The binder covers a surface of the 23S rRNA (uracil-5-)-methyltransferase RumB from Pasteurellaceae made up of an exposed β-strand edge, the loop that follows it and a neighboring helix. It is an 81-residue minibinder that lays its first strand along that edge and its first helix alongside.

Target sequence, possibly one domain of the enzyme: MPITKLWDLFCGVGGFGLHCANGLQKQEQNVELTGIEISPSAILAAKMSAQKLALQNVTFQSLDAANFTLNGHKEKPDLVIVNPPRRGIGRELSEFLNRIRPHFILYSSCNAISMGKDLRYLTHYKPVKIQLFDMFPHTAHYEVLTLLESITK

Starting binder: MLVIEAFVVIYNDDSVEDAVRRHLDRALFLMEGEDDVYVRVDVLVLTRDPRTGRLLGATLYTYLYEKVPDGVRLIGASVRQ

The predicted pose of the binder on its target:
């Protein structure tokens, strides 16, 4: 199934979403990216990066992810990327994702505890790939990348 | 069947066993309540000159575990330099 609609709900400076959109647009003509991030300065940086990549159909908004879900979105994306802060995405955003039901969720986190709690809220999804990266000795930093696929009857 | 992959870098004076246990604990927490789960832990051990910090070599340990009701069971191990 082609991915044509992409949300990046904690996009920061746009790294994950822009990388995915750039790769997908080389394969797909109509990839639409929406990036959401609370920091206005991070959004400005993301817009500059999109311009440098000459990407089309990219929208970035300085907004909290929870407030984004209140906008009455009826069109489901094909892929949602979440890279939340240490507290995770929480129950309300997880329940929203269960309802709008993107085909895939890509969850990136440096906190396995909050990710594990969020995975239990995402009852309509199952992990299909999990990778942990602990690449810097004598630091507390690690990254978990989990690809989730919607469960269909 | 789900295979969780952990990739860890440590120095030669760190414990491989502690690094493996740490990531097994993380994997088991993420997959609490799930069956048919395997965990592969790759530990890259960097050997450094203690005086200069210069990289002298690297050894890769790979461990494969099966999740069982009361923990994990080692089902494979290898080493490569």
């Amino acid at each position: 199934m082609p991915i044509t609609k992409l949300w990046d709900l904690f996009c920061g400076v746009g790294g994950f979403g822009l990388h995915c959109a750039n790769g997908l647009q080389k394969q797909e003509q109509n990839v639409e990216l929406t990036g959401i991030e609370i920091s206005p300065s991070a959004i400005l940086a993301a817009k500059m990066s999109a311009q440098k990549l000459a990407l089309q159909n990219v929208t970035f908004q300085s907004l909290d992810a929870a407030n984004f879900t209140l906008n009455g979105h009826k069109e489901k994306p094909d892929l949602v990327i979440v890279n939340p802060p240490r507290r995770g995405i929480g129950r309300e955003l997880s329940e929203f994702l269960n309802r709008i039901r993107p085909h895939f969720i890509l969850y990136s986190s440096c906190n396995a505890i909050s990710m594990g709690k969020d995975l239990r809220y995402l009852t309509h999804y199952k992990p299909v790939k999990i990778q942990l990266f602990d690449m810097f000795p004598h630091t507390a930093h690690y990254e978990v990348l989990t690809l989730l696929e919607s469960i269909t009857k | 069947m789900l295979v969780i992959e952990a990739f860890v870098v440590i120095y030669n004076d760190d414990s491989v066993e502690d690094a493996v246990r740490r990531h097994l604990d993380r994997a088991l927490f993420l997959m609490e309540g799930e069956d048919d789960v395997y965990v592969r832990v790759d530990v890259l051990v960097l050997t450094r000159d203690p005086r200069t910090g210069r990289l002298l070599g690297a050894t890769l340990y790979t461990y494969l575990y099966e999740k069982v009701p009361d923990g994990v069971r080692l089902i494979g191990a290898s080493v490569r330099q």

The structures and binding effects described here are inferred by computation, and none has been observed experimentally. Residues numbered above 100 belong to the target and the rest to the binder. Each variant is compared with the parent, the best design up to that point.

## Variant 1: positions 6 and 22

The substitutions p.Ala6Gly and p.Arg22Glu come together. Ala6, in the binder's first strand, grazes the target's Leu132, and Arg22, in the helix, forms a salt bridge with the target's Asp134. The pair is predicted to be strongly deleterious, and the model cannot place the binder reliably. Glutamate would face a like charge, and glycine tends to destabilize strands, so either could be responsible.

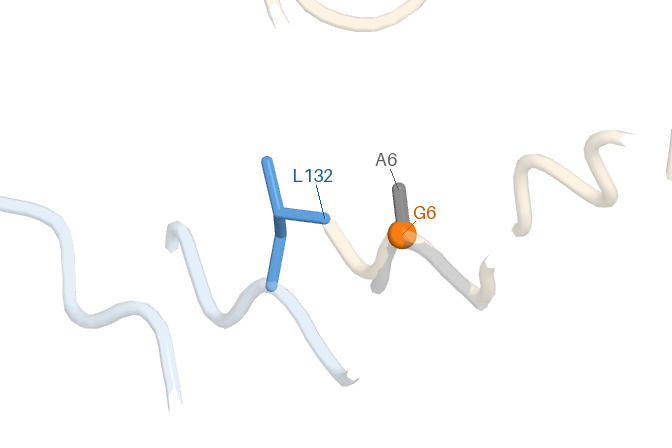
The p.Ala6Gly site near Leu132, overlaid on the parent's pose, with the old side chain gray, the new one orange and target residues blue. Dashes in these pictures mark polar contacts in a single prediction; some don't hold up in repeat predictions, and the text doesn't count them.

## Variant 2: positions 26 and 32

Here p.Arg26His accompanies p.Glu32Arg. Helix residue Arg26 lies against Leu132 and Tyr142 and pairs with Asp134, while Glu32, in the following loop, pairs with the target's Arg120. The variant is predicted to be neutral and is not kept. Both salt bridges disappear, but His26 hydrogen-bonds to Tyr142 and binder Val3 gains a backbone hydrogen bond to Ile130, which may offset the losses.

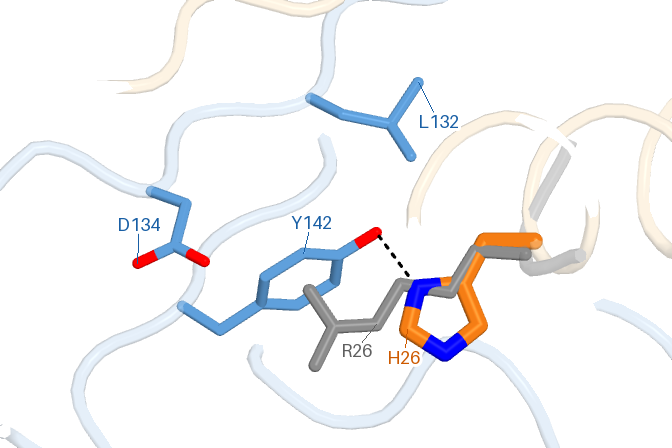
The p.Arg26His site with target Leu132, Asp134 and Tyr142.

## Variant 3: positions 3 and 30

This variant combines p.Val3Ile, at a strand residue that only brushes Ile130, with p.Leu30Val, at a helix residue nestled against Ala112 and Met115. It is far inferior by the score, and no dependable complex emerges. Valine is shorter than leucine and less suited to a helix, so it may leave this hydrophobic patch unfilled, although Ile3 could also contribute.

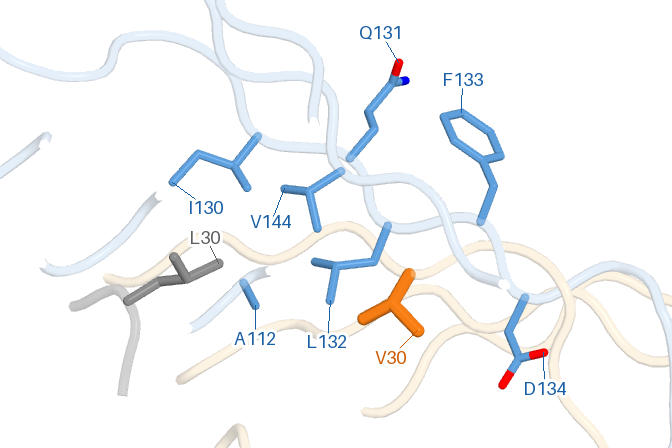
The p.Leu30Val site overlaid on the parent's pose, with target Ala112, Val144 and the stretch from Ile130 to Asp134.

## Variant 4: positions 6 and 11

Now p.Ala6Gly, beside Leu132, is paired with p.Tyr11Glu, which removes a ring resting on Pro137 and His138 in the target's loop. The combination is expected to reduce affinity sharply. Gly6 still skims Leu132, but Glu11 hardly reaches Pro137, and binder His23 loses its hold on Asp134. A carboxylate is probably a poor replacement for an aromatic face, though the glycine again confounds the reading.

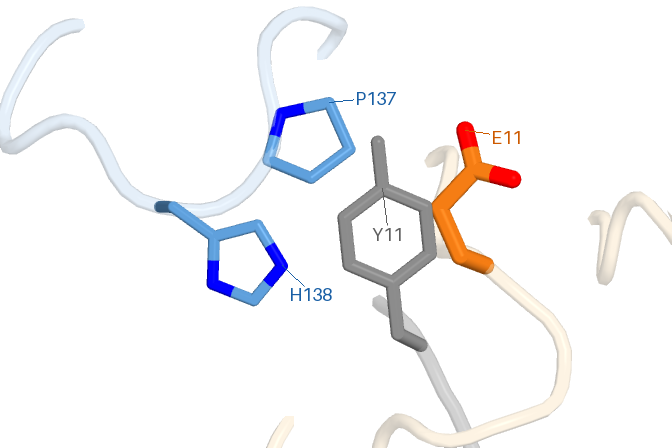
The p.Tyr11Glu site with target Pro137 and His138.

## Variant 5: position 6

On its own, p.Ala6Arg replaces the methyl group that lightly touches Leu132. It is computed to be highly unfavorable, leaving the binding mode uncertain. A long, charged side chain likely cannot fit where the strands meet. Together with the glycine variants, this suggests that alanine offers a useful balance of small size and backbone stability.

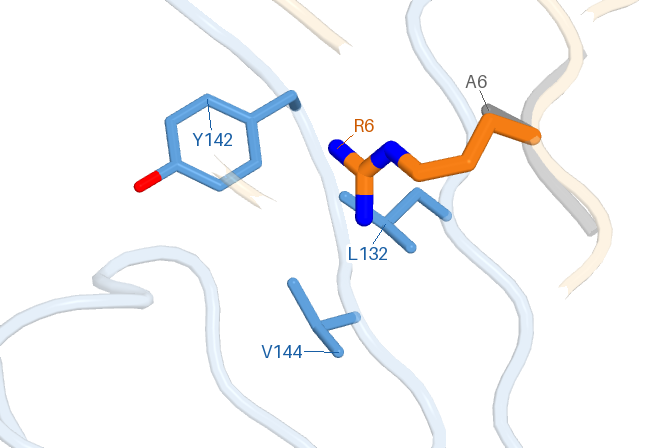
The p.Ala6Arg site overlaid on the parent's pose, with target Leu132, Tyr142 and Val144.

## Variant 6: positions 23 and 25

Both p.His23Gln and p.Asp25Ser fall in the helix. His23 contacts Leu132 and Asp134 and hydrogen-bonds to the latter, whereas Asp25 makes no persistent contact with the target. The pair is predicted to be beneficial and becomes the parent. Gln23 keeps the hydrogen bond without the ring's packing, Ser25 stays clear of the target, and Ala6 now settles against Leu132. A flexible amide may let the strand seat more closely, but the two substitutions cannot be credited separately.

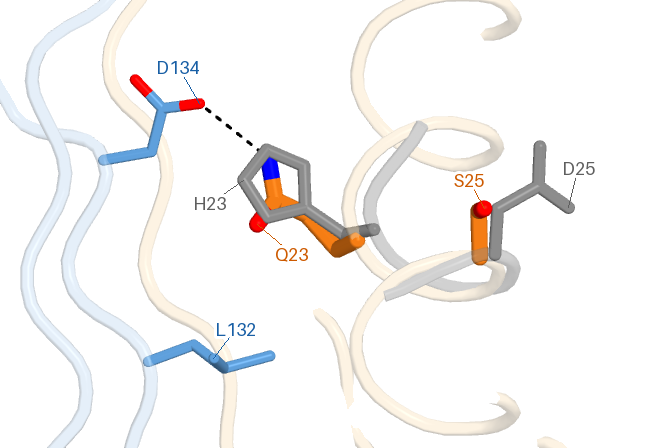
The p.His23Gln and p.Asp25Ser sites with target Leu132 and Asp134.

## Variant 7: position 76

In the binder's fourth strand, p.Gly76Arg alters a residue that does not engage the target. The score is essentially unchanged, and the parent stays. Arg76 also remains outside the interface, which probably explains the tolerance.

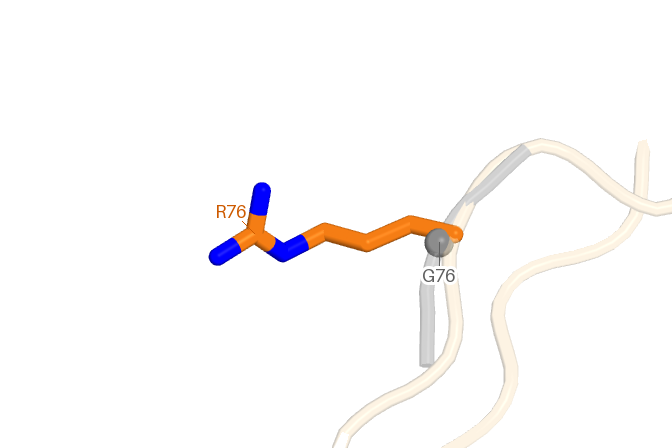
The p.Gly76Arg site, with no target residue near enough to draw.

## Variant 8: position 29

With p.Phe29Ala, the binder's helix loses a ring that lies on Ile113 and Gly116 of the target's helix, at a residue whose backbone hydrogen-bonds to Arg120. This is computed to be favorable and is carried forward. Ala29 retains only the contact with Ile113, so added contacts do not explain the gain. Perhaps the ring is too bulky for the two helices to meet comfortably.

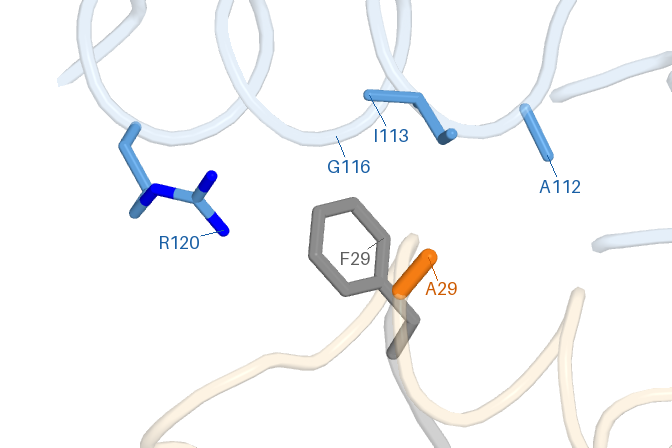
The p.Phe29Ala site with target Ala112, Ile113, Gly116 and Arg120.

## Variant 9: positions 26 and 29

Next come p.Arg26Gly and p.Ala29Met. In this parent, Arg26 spans Ala112, Leu132 and Tyr142 while pairing with Asp134, and Ala29 touches Ile113. The result is markedly inferior by the score. Met29 still meets Ile113, but Gly26 is out of touch with the target, and Gln23 loses its hydrogen bond to Asp134. Since the histidine variant manages without the salt bridge, lost packing and a weakened helix are likelier causes, possibly compounded by renewed bulk at position 29.

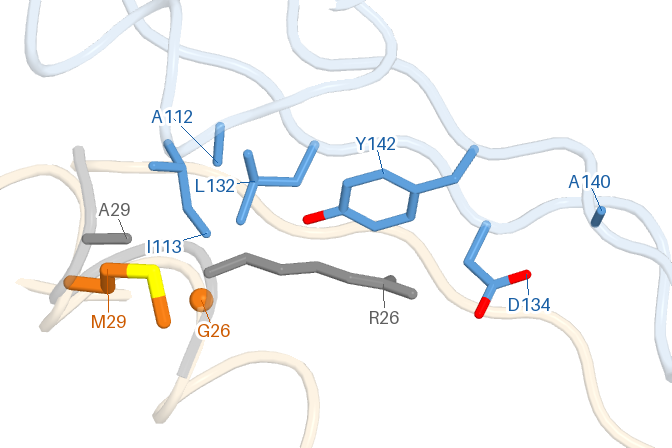
The p.Arg26Gly and p.Ala29Met sites with target Ala112, Ile113, Leu132, Asp134, Ala140 and Tyr142.

## Variant 10: positions 5 and 23

This variant carries p.Glu5Lys and p.Gln23Tyr. Glu5 makes backbone hydrogen bonds with Ile130 and Leu132 and also hydrogen-bonds to Gln131, while Gln23 bonds to Asp134. A large reduction in affinity is expected, and the binder finds no well-defined position. Lysine could keep the backbone pairing but would bring positive charge near the target's Lys129, and tyrosine may be too large for the space beside Asp134.

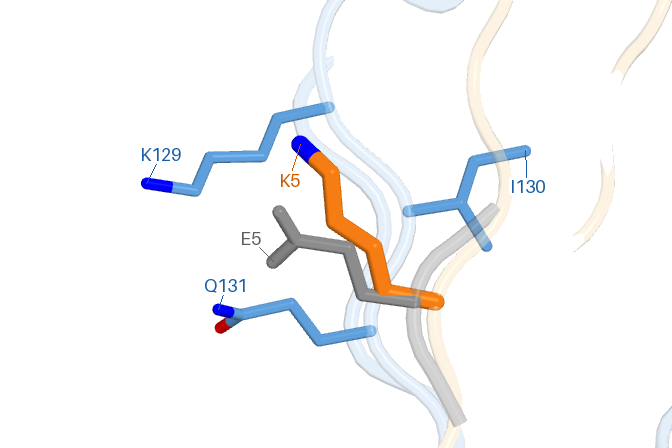
The p.Glu5Lys site overlaid on the parent's pose, with target Lys129, Ile130 and Gln131.

## Variant 11: positions 23 and 30

The helix receives p.Gln23Glu, at the hydrogen-bond partner of Asp134, and p.Leu30Gln, at the residue lying against Ala112 and Met115. Together they are computed to be very unfavorable, with no trustworthy docking. Both preserve approximate size but change the chemistry: Glu23 would probably repel Asp134, and Gln30 would bury a polar amide among nonpolar groups.

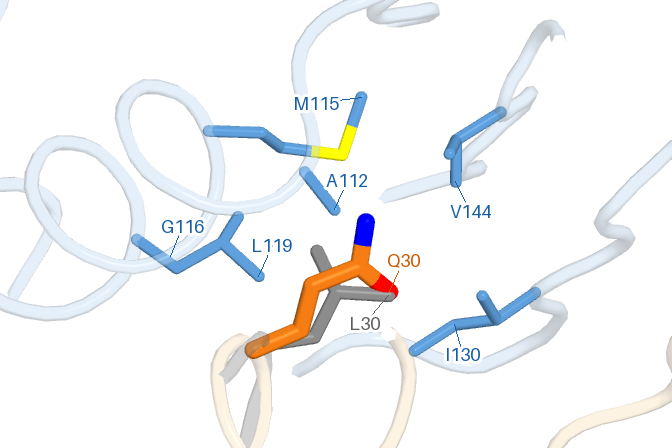
The p.Leu30Gln site overlaid on the parent's pose, with target Ala112, Met115, Gly116, Leu119, Ile130 and Val144.

## Variant 12: positions 12 and 34

The substitutions p.Asn12Ser and p.Glu34Leu affect loop residues that have no lasting contact with the target. They are expected to enhance affinity, and this variant becomes the parent. Ser12 remains uninvolved, but Leu34 reaches the target's Pro127, and Leu30 adds Ile130 to its neighbors. Extending the hydrophobic patch is a plausible explanation, although the leucine is not tested alone.

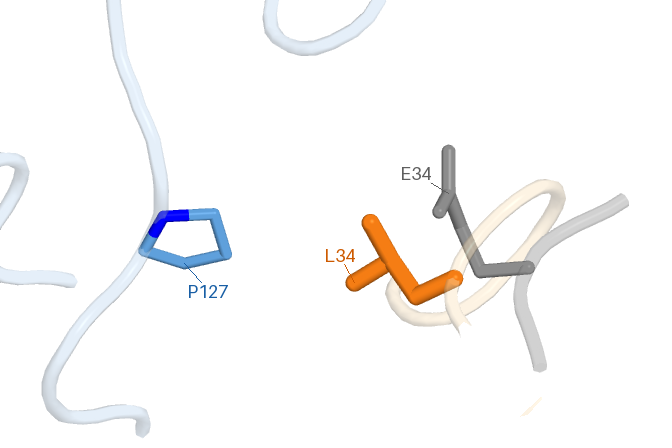
The p.Glu34Leu site with target Pro127.

## Variant 13: positions 22 and 30

Here p.Arg22Trp removes a salt-bridge partner of Asp134, and p.Leu30Asn replaces the side chain now enclosed by Ala112, Met115 and Ile130. The variant is predicted to be severely deleterious, and its placement on the target is unresolved. Tryptophan cannot supply the charge, and asparagine is short and polar. This agrees with the earlier variants at both positions, though each of those also carries a second substitution.

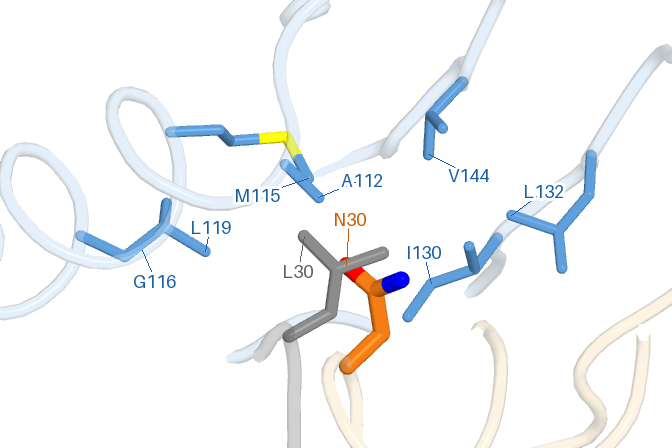
The p.Leu30Asn site with target Ala112, Met115, Gly116, Leu119, Ile130, Leu132 and Val144.

## Variant 14: position 8

The single substitution p.Val8Phe enlarges a strand residue that sits against Asp134. By the score, it is much inferior to the parent. Phe8 still touches Asp134, but both the Arg22 salt bridge and the Gln23 hydrogen bond to that residue vanish. The ring probably crowds out these polar partners, a cost that a new contact between Leu30 and Leu132 does not repay.

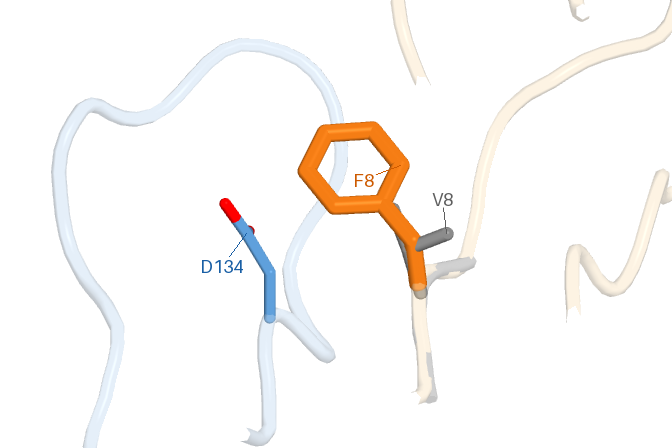
The p.Val8Phe site with target Asp134.

## Variant 15: position 42

In the binder's second strand, p.Asp42Glu lengthens an acidic side chain that lies outside the interface. It is predicted to be neutral and is set aside. Glu42 keeps the charge and likewise stays off the target.

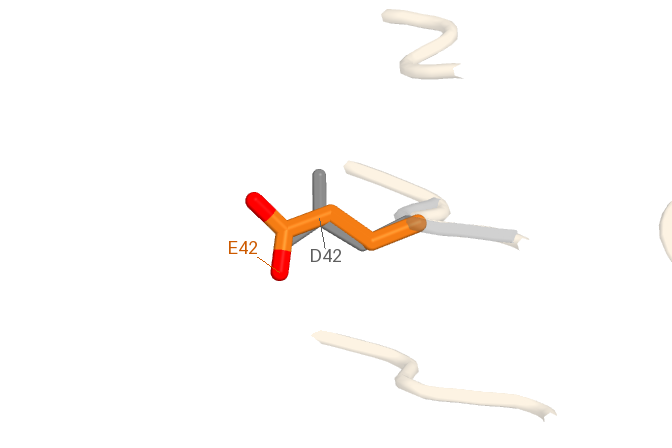
The p.Asp42Glu site, with no target residue within drawing range.

## Variant 16: position 68

A loop residue with no regular target partner is changed by p.Val68Thr. No appreciable effect on affinity is expected, so the parent is retained. Threonine has much the same shape as valine, and it makes no stable contact either.

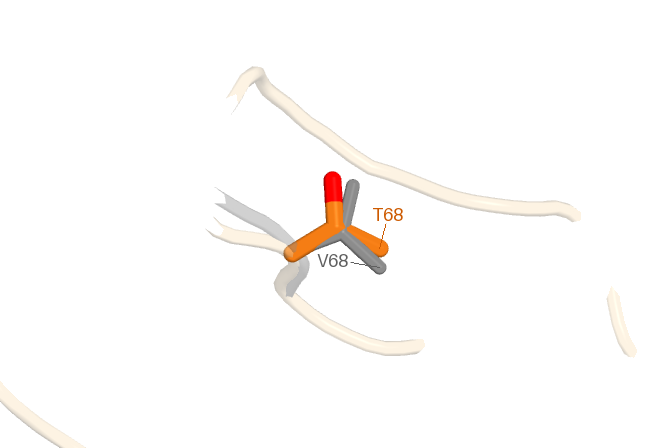
The p.Val68Thr site, with no target residue close enough to show.

## Variant 17: position 28

The substitution p.Leu28Lys lies in the interface helix, at a residue that does not itself bear on the target. It is computed to make little difference and is not adopted. Lys28 forms no consistent contact, and lysine's good helix propensity presumably helps it fit.

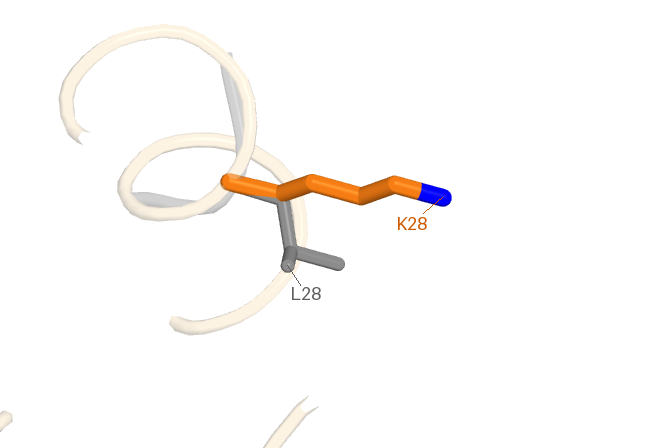
The p.Leu28Lys site, with no nearby target residue to draw.

## What the target asks of a binder

The best design is variant 12, which carries p.Asn12Ser, p.His23Gln, p.Asp25Ser, p.Phe29Ala and p.Glu34Leu. It is far superior to the starting binder by the score, and its interface is predicted with confidence.

Final binder: MLVIEAFVVIYSDDSVEDAVRRQLSRALALMEGLDDVYVRVDVLVLTRDPRTGRLLGATLYTYLYEKVPDGVRLIGASVRQ

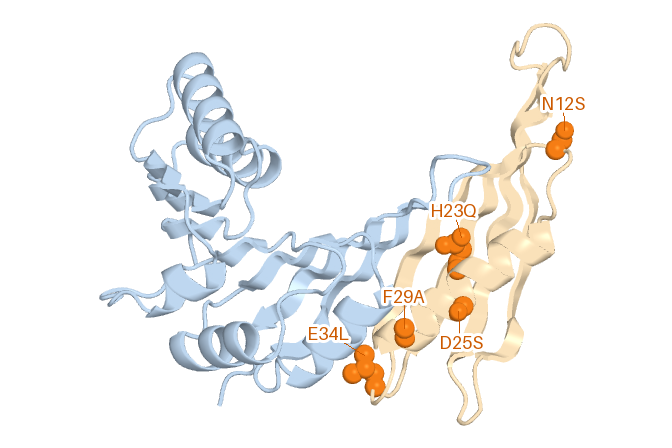
The final complex, with the target pale blue, the binder pale orange and the side chains that differ from the start as orange spheres.

The predictions favor a binder that extends the target's sheet, with the backbones of Glu5, Phe7 and Val9 pairing with Ile130, Leu132 and Asp134. Along that strand they favor alanine at position 6 and a compact valine at 8. They also seem to favor an aromatic residue at 11 against Pro137 and His138, with binder Asp14 hydrogen-bonding to the histidine.

The target's Asp134 is the polar center of the site, served by Arg22, Gln23 and Arg26. Position 23 appears to want a modest, uncharged hydrogen-bond donor, and 26 a side chain substantial enough to reach Tyr142. Farther along, the modelled preference is for a small residue at 29 against Ile113, leucine at 30 among Ala112, Met115 and Ile130, and probably a hydrophobic residue at 34 over Pro127.

The predictions argue most directly against arginine at 6 and a bulky ring at 8 or 29. With less certainty, because the substitutions come in pairs, they also disfavor acidic residues facing Asp134, glycine at 6 or 26, and shorter or polar residues at 30. The substitutions at 28, 42, 68 and 76, none of which engages the target, bring no predicted gain.